Designing a nanobody against a Paracoccus antitoxin protein

The target is an antitoxin Xre/MbcA/ParS-like toxin-binding domain-containing protein from Paracoccus.

Target sequence, possibly one domain of the protein: MANPDSDPRLIAYGKLIEALPDLLSGDARQAVCNWLEERQVLHDGQEDPGAVMVEGLETELAIAQTFRRIAERLGC

Starting nanobody sequence: QVQLVESGGGLVQAGGSLRLSCAASGSVSNFLIAGWYRQAPGKQREVVATSPLFSRSKYADSVKGRFTISRDNDKNTVDLQMNNLKPEDTADYYCRAIRQIGGTVVSDYWGQGTQVTVSS

Structure prediction before any mutation:
């Protein structure tokens, strides 16, 4: 996995995400928050899912957790 | 508690098609990973296809291009369309669903299976 501090794409995505609260109207921000709510982990647990063995589980959980972090950054 | 009930199995001639459905008592849109597995007599259970919630579906090499997994939100099923069936596809087929309960806590559910027999 590329180091995010050196990957230009990840730097650009992060800068856009950081700017969104100042760029969006209140209605647009709420629409984004609703979209993210449907796609995130409800809370940030530390429990190991190792009792369930299926390819891709960690990736799917990581994606949902990333959507939660984006929502937190946006003030949702 | 999620219950999974498979249907659509049966006897089909080689080259034919079947559509398996897995009816779920919980919403299929909440399954973090859904999948179809199969077990032929005397063999270990193997993955056929998986439908992760966010990532692209994945297929066993032996079924790529012939099988398609999908989620049908209207019927609340996880379906496996099987085309160009071969005798080696003969097996018991099992639906599996993994549901996120909270945080990294998941639950793992299996159906009872449906038999597919492909005759030459």
């Amino acid at each position: 996995m590329a180091n995010p501090d050196s990957d230009p794409r990840l730097i650009a995505y992060g800068k856009l995400i950081e700017a969104l609260p100042d760029l969006l109207s209140g209605d647009a921000r709420q629409a984004v928050c609703n979209w993210l709510e449907e796609r995130q982990v409800l809370h940030d647990g530390q429990e190991d899912p190792g009792a369930v063995m299926v390819e891709g589980l960690e990736t799917e959980l990581a994606i949902a957790q990333t959507f939660r972090r984006i929502a937190e950054r946006l003030g949702c | 508690q999620v219950q999974l009930v498979e249907s659509g199995g049966g006897l089909v001639q080689a080259g034919g098609s079947l559509r398996l459905s897995c009816a779920a008592s919980g919403s299929v849109s909440n399954f973090l990973i859904a999948g179809w597995y199969r077990q032929a007599p005397g063999k270990q259970r193997e993955v056929v296809a998986t439908s992760p919630l966010f990532s692209r579906s994945k297929y066993a090499d032996s079924v790529k291009g012939r099988f398609t997994i999908s989620r049908d939100n209207d019927k609340n099923t996880v379906d496996l369309q099987m085309n160009n069936l071969k005798p080696e596809d003969t097996a018991d087929y099992y639906c599996r669903a993994i549901r996120q309960i909270g945080g990294t806590v998941v639950s793992d559910y299996w159906g009872q299976g449906t038999q597919v027999t492909v005759s030459s």

Nothing here is measured in a lab: every structure is predicted, and each effect is judged from a model's assessment of the interface.

The first design makes the substitution Leu32→Ser in the binder's CDR1 loop, and the modelled interaction gets weaker. Leu32 rests against Glu60 and Leu61 on a target helix, whereas with serine the model cannot place the binder reliably. The starting interface may depend on this nonpolar contact, which a small polar side chain would struggle to supply. The starting sequence remains the incumbent, the best design so far and the base for the next.

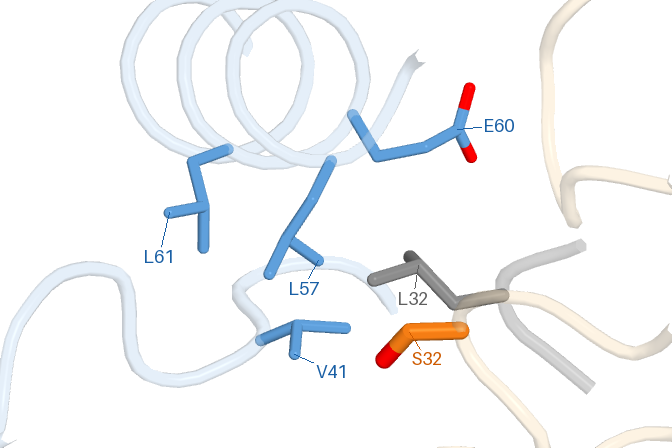
Leu32→Ser beside target Val41, Leu57, Glu60 and Leu61, with the old side chain gray, the new one orange and target residues blue. Dashes in these pictures mark polar contacts in a single prediction; only those that persist from model to model count as bonds in the text.

Lys58→Arg in CDR2 leaves predicted binding about the same. Lysine forms a salt bridge with target Glu55, and arginine keeps it while also lying against that residue. Elsewhere, binder Ile33 loses touch with target Gly56. Either positive side chain seems adequate here, and the incumbent keeps lysine.

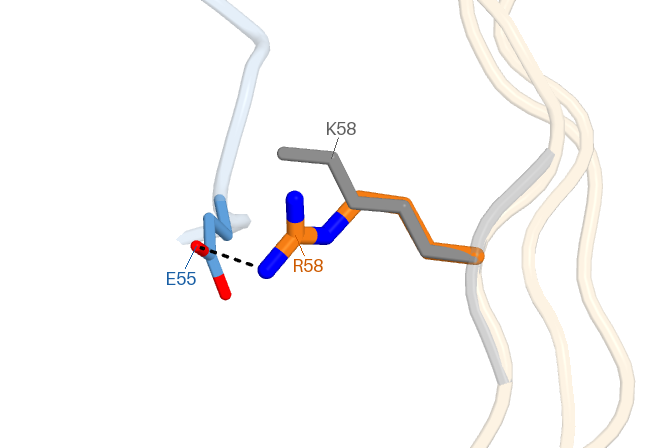
Lys58→Arg beside target Glu55, with the old binder overlaid on the new pose.

With Gly102→Arg in CDR3, the modelled interaction is essentially unchanged. Glycine has no consistent partner, and the much longer arginine only grazes target His43. The salt bridge between binder Lys58 and target Glu55 also disappears. The substitution is not kept.

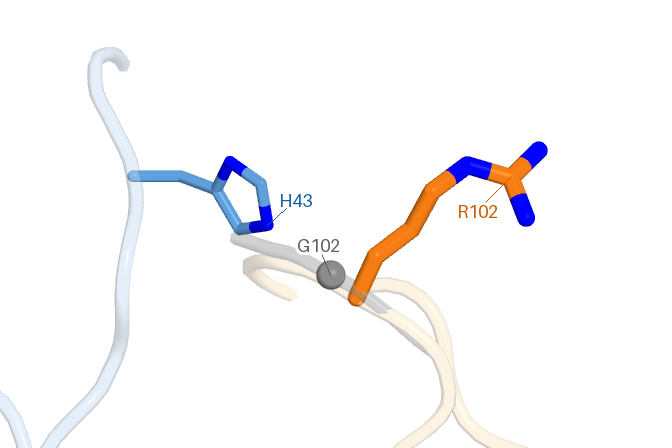
Gly102→Arg near target His43.

Ser107→Ala, also in CDR3, makes no appreciable difference to predicted binding. Neither residue holds a steady contact with the target, so removing the hydroxyl presumably costs the interface little and offers it little. The incumbent stays.

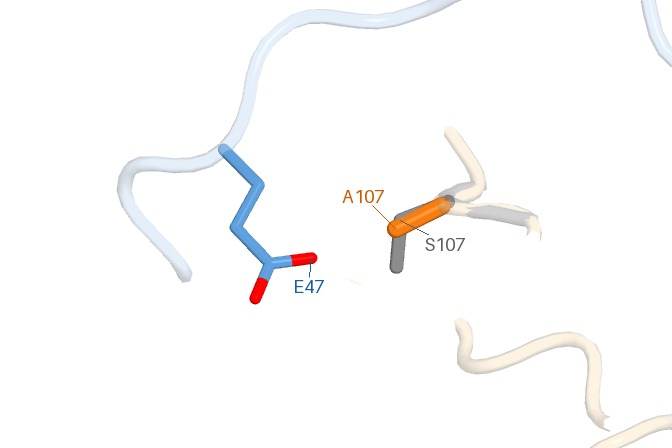
Ser107→Ala and target Glu47, with the old binder overlaid on the new pose.

Gln100→Trp in CDR3 gives a predicted binder on a par with the incumbent. Glutamine sits against target Leu61, while tryptophan gives up that contact and merely brushes target Gln40. The large ring apparently finds no snug place to bury itself, and glutamine is retained.

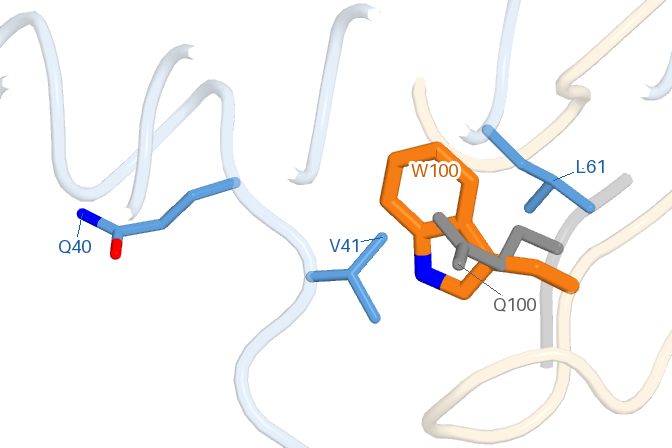
Gln100→Trp with target Gln40, Val41 and Leu61.

The next design pairs Ile33→Asn in CDR1 with Gly103→Asp in CDR3, and it is a far poorer predicted binder. In the incumbent, Ile33 nestles against target Val54, Gly56, Leu57 and Glu60, and Gly103 skims target Val41, Gly45 and Leu61. The variant has no dependable bound arrangement. Asparagine may suit the partly hydrophobic patch badly, and aspartate brings negative charge toward an acidic target, but the two effects cannot be separated. Both substitutions are dropped.

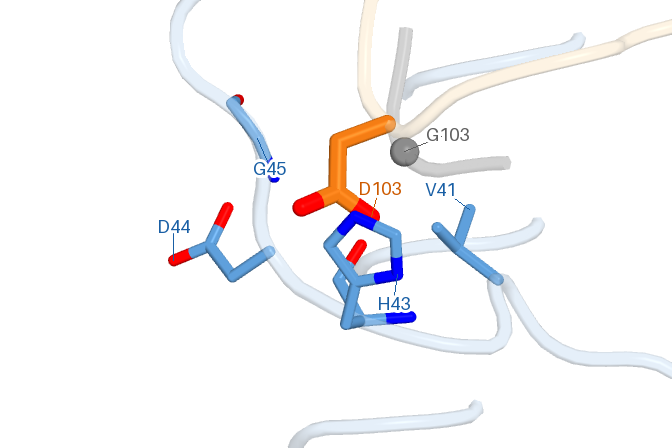
Gly103→Asp near target Val41, His43, Asp44 and Gly45, with the variant overlaid on the earlier pose.

Leu53→Gln in CDR2 is predicted to stabilize the complex. Both residues hydrogen-bond to target Glu60 through their backbone, so the local contact does not explain the gain. The new contacts appear in CDR3, where binder Gln100 now meets target Leu42 and binder Val106 reaches target Leu61. That suggests an indirect effect on how the nanobody sits. This design becomes the incumbent.

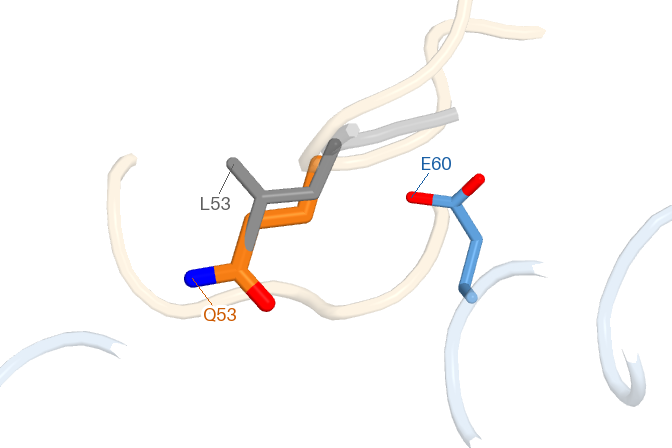
Leu53→Gln beside target Glu60.

Val105→Gly in CDR3 has a neutral effect on the modelled interaction. Valine lies along target loop residues Gln46, Glu47 and Asp48, whereas glycine makes a backbone-to-backbone hydrogen bond with target Gln46. Losing the side chain may let the main chains approach, trading packing for a bond of similar worth. The incumbent keeps valine.

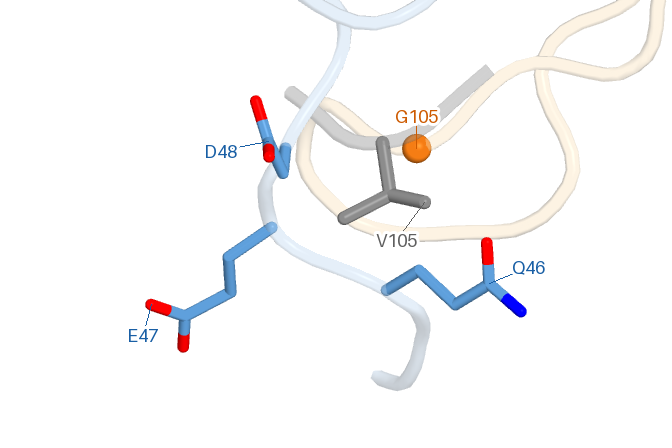
Val105→Gly alongside target Gln46, Glu47 and Asp48.

Combining Gln100→Leu and Val105→Leu in CDR3 weakens the modelled interaction. Gln100 contacts target Val41, Leu42 and Leu61 and hydrogen-bonds to the backbone of that Leu42. Leucine has no side-chain amide to make the bond and keeps only the Val41 contact. Binder Leu105 adds target Pro49 to the partners valine had, but binder Val106 loses target Leu57 and Leu61. The losses plausibly outweigh the addition, though neither substitution is tested alone. Neither is carried forward.

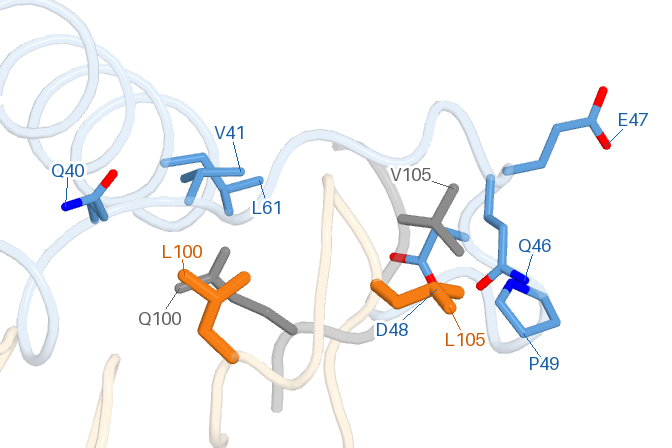
Gln100→Leu and Val105→Leu among target Gln40, Val41, Gln46 to Pro49 and Leu61.

Ser55→Gly in CDR2 is predicted to destabilize the complex severely. Serine hydrogen-bonds to target Glu60 through both its backbone and its hydroxyl, and with glycine the model finds no convincing placement. Glycine removes the hydroxyl and makes the backbone more flexible, either of which could loosen the hold on the carboxylate. Serine stays.

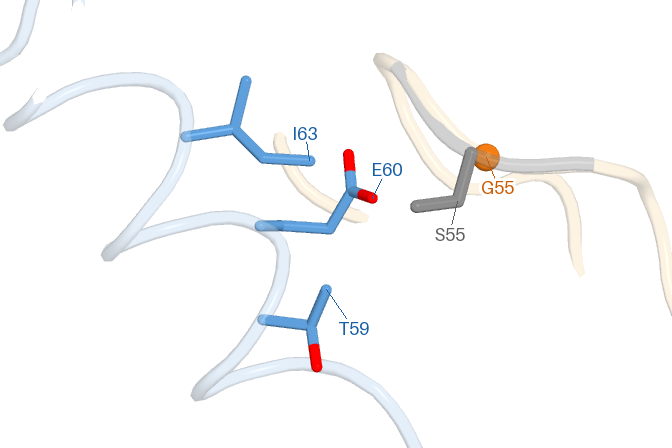
Ser55→Gly with target Thr59, Glu60 and Ile63.

After Val106→Leu in CDR3, predicted binding stays roughly level. Valine touches target Val52, Leu57 and Leu61, and leucine retains only the leucines. Binder Leu32 also loses target Glu60 and Leu61, and binder Gln100 loses target Leu42. The contacts do not show why these losses cost so little. The incumbent is unchanged.

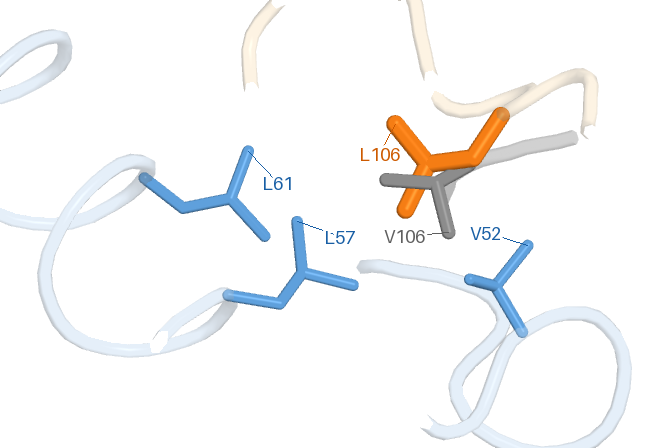
Val106→Leu with target Val52, Leu57 and Leu61.

A design carrying Leu32→Phe in CDR1 and Ile101→Val in CDR3 is a poorer predicted binder. Phenylalanine keeps leucine's contacts with target Leu57, Glu60 and Leu61 and extends to Val41 and Ala64. However, the shorter valine loses isoleucine's contact with target Gly45, and binder Val106 parts from target Leu61. The ring might crowd CDR3, or the shortening at position 101 might be responsible. Extra contacts at one position do not guarantee a better interface, and both substitutions are set aside.

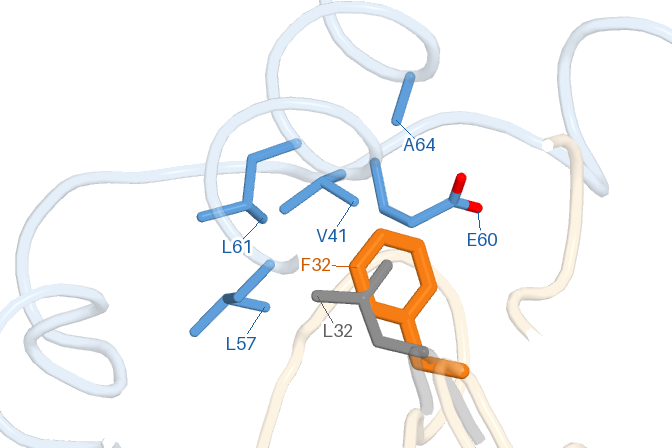
Leu32→Phe among target Val41, Leu57, Glu60, Leu61 and Ala64.

With Ile33→Thr in CDR1 and Phe54→Asp in CDR2, the modelled interaction gets much weaker. The incumbent's Ile33 covers target Val54, Gly56 and Leu57. Its Phe54 lies against the target's helical residues Arg39, Glu60, Ile63, Ala64 and Phe67, with a backbone hydrogen bond to Glu60. The variant cannot be positioned with confidence. Both substitutions put polar groups where hydrophobic side chains were packed, so either could be at fault, and the incumbent stands.

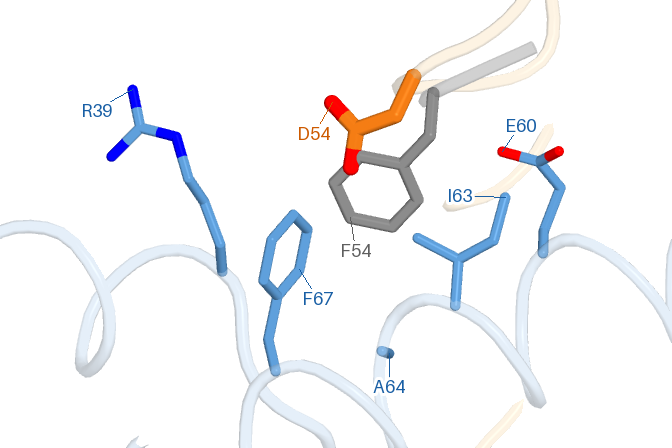
Phe54→Asp with target Arg39, Glu60, Ile63, Ala64 and Phe67, the variant overlaid on the earlier pose.

The next design combines Arg56→Gly in CDR2 with Ile101→Met, Gly102→Arg and Val105→Gly in CDR3, and the modelled interaction gets stronger. Binder position 56 has no steady target contact before or after. Where Ile101 touched only target Gly45, the flexible methionine also reaches His43 and Glu47. Gly102 only grazed the target, but Arg102 leans on its Leu42, pairs backbones with His43 and forms a salt bridge with Asp44. Binder Gly105 exchanges valine's packing for a backbone hydrogen bond to target Glu47.

Neighbouring binder residues join in: Arg99 packs against and hydrogen-bonds to target His43, and Gln100 makes a main-chain bond with the same histidine. Since Gly102→Arg and Val105→Gly were each neutral alone, the substitutions may cooperate to fit CDR3 along this target loop, although a separate effect of Met101 or Gly56 in the binder is possible. All four pass into the new incumbent.

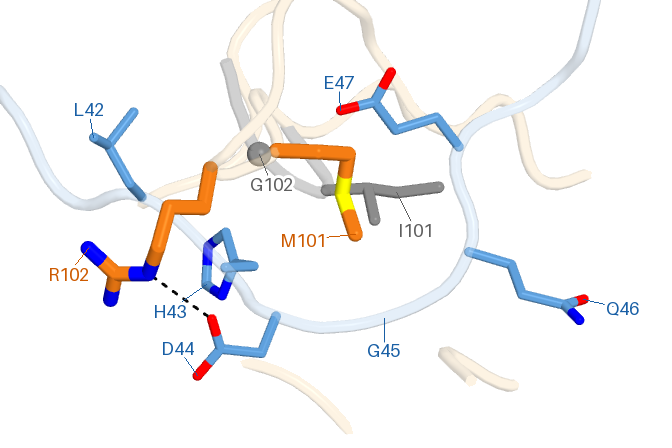
Ile101→Met and Gly102→Arg along target residues Leu42 to Glu47.

Leu32→Ser in CDR1, now together with Asp108→Ser in CDR3, gives a better predicted binder. Serine at position 32 only brushes target Leu57, Glu60 and Leu61, where leucine was packed. Binder Asp108 touched target Val52 and made a backbone hydrogen bond to target Asp48, but it also put two negative charges close together. Ser108 is uncharged and makes only light contact with that aspartate. Binder Ile98 meanwhile shifts from target Val52 to Leu57.

Relief of charge repulsion is a plausible reason for the gain, though it is not isolated. Ser32 was harmful in the starting design, so perhaps the more extensive CDR3 contacts now make leucine dispensable. Both serines are carried forward.

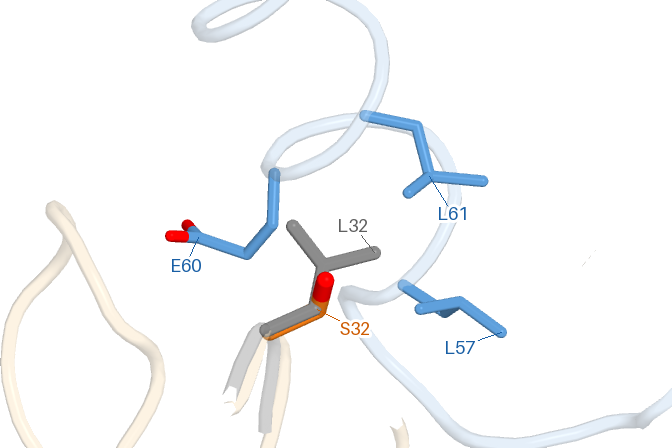
Leu32→Ser beside target Leu57, Glu60 and Leu61.

Phe54→Asp in CDR2, this time alone, is predicted to destabilize the complex greatly. Phenylalanine spans target Arg39, Glu60, Ile63, Ala64 and Phe67, and without it no reliable binding geometry emerges. Aspartate probably fails both by leaving a largely hydrophobic patch uncovered and by bringing negative charge next to target Glu60. The damage here needs no accompanying change at binder position 33. The incumbent keeps phenylalanine.

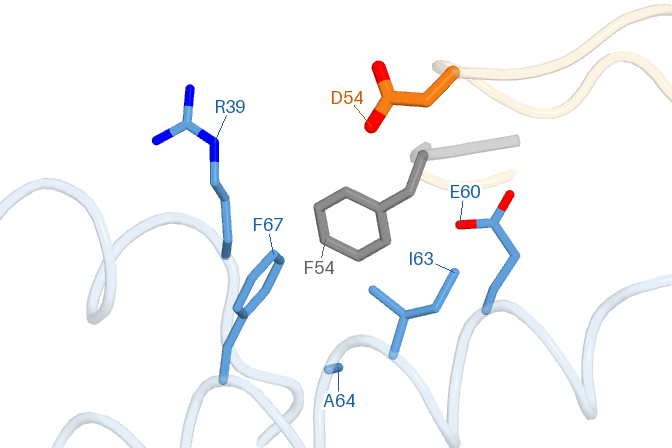
Phe54→Asp among target Arg39, Glu60, Ile63, Ala64 and Phe67.

Ser55→Thr and Lys58→Arg, both in CDR2, together strengthen the modelled interaction. Threonine preserves serine's backbone and side-chain hydrogen bonds to target Glu60, and its branched shape may steady the loop. In this incumbent Lys58 only rests against target Glu55, and arginine adds a salt bridge. That could explain why Lys58→Arg was neutral earlier, when lysine already made the bridge, but the credit cannot be assigned to either substitution. Both are kept.

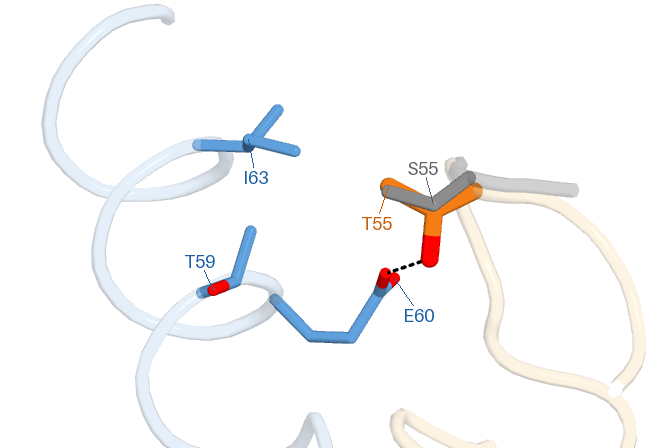
Ser55→Thr with target Thr59, Glu60 and Ile63.

This last design is the best overall and a far better predicted binder than the start. It carries Leu32→Ser, Leu53→Gln, Ser55→Thr, Arg56→Gly, Lys58→Arg, Ile101→Met, Gly102→Arg, Val105→Gly and Asp108→Ser, and its interface is modelled with confidence.

Final nanobody sequence: QVQLVESGGGLVQAGGSLRLSCAASGSVSNFSIAGWYRQAPGKQREVVATSPQFTGSRYADSVKGRFTISRDNDKNTVDLQMNNLKPEDTADYYCRAIRQMRGTGVSSYWGQGTQVTVSS

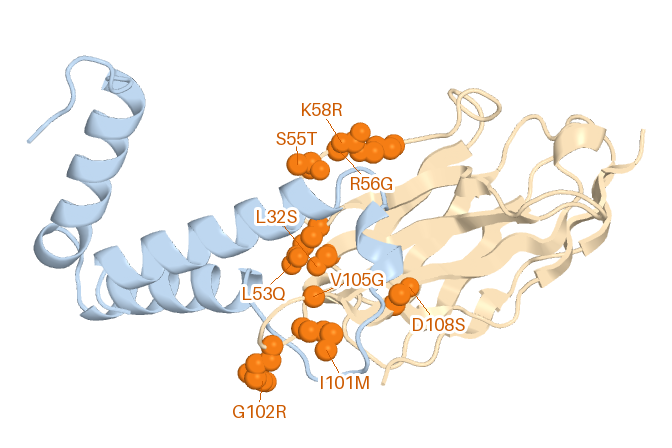
The whole final complex, with the target pale blue, the binder pale orange and side chains that differ from the start as orange spheres.

Against this target, the predictions favor a CDR2 anchored on the helix bearing Glu60. Binder residues 53 to 55 offer that glutamate backbone hydrogen bonds, supported by a serine or threonine hydroxyl at 55, and glutamine is preferred to leucine at 53. The aromatic ring of binder Phe54 covers target Ile63, Ala64 and Phe67. Nearby, the binder's aliphatic Ile33, Ile98 and Val106 cover the hydrophobic surface formed by target Val54, Leu57 and Leu61.

They also favor a CDR3 that follows the target loop from Leu42 to Asp48 through main-chain hydrogen bonds, as seen with binder Gln100, Met101, Arg102 and Gly105 in combination. Positive side chains suit the acidic surface where they can reach a partner: in the final model, binder Arg58, Arg96 and Arg102 pair with target Glu55, Asp48 and Asp44, respectively.

The clearest things to avoid in the binder are aspartate at 54 and glycine at 55. With less certainty, because the evidence comes from combined substitutions, the predictions also argue against polar residues at 33, leucine at 100 and acidic side chains facing the target's acidic loop.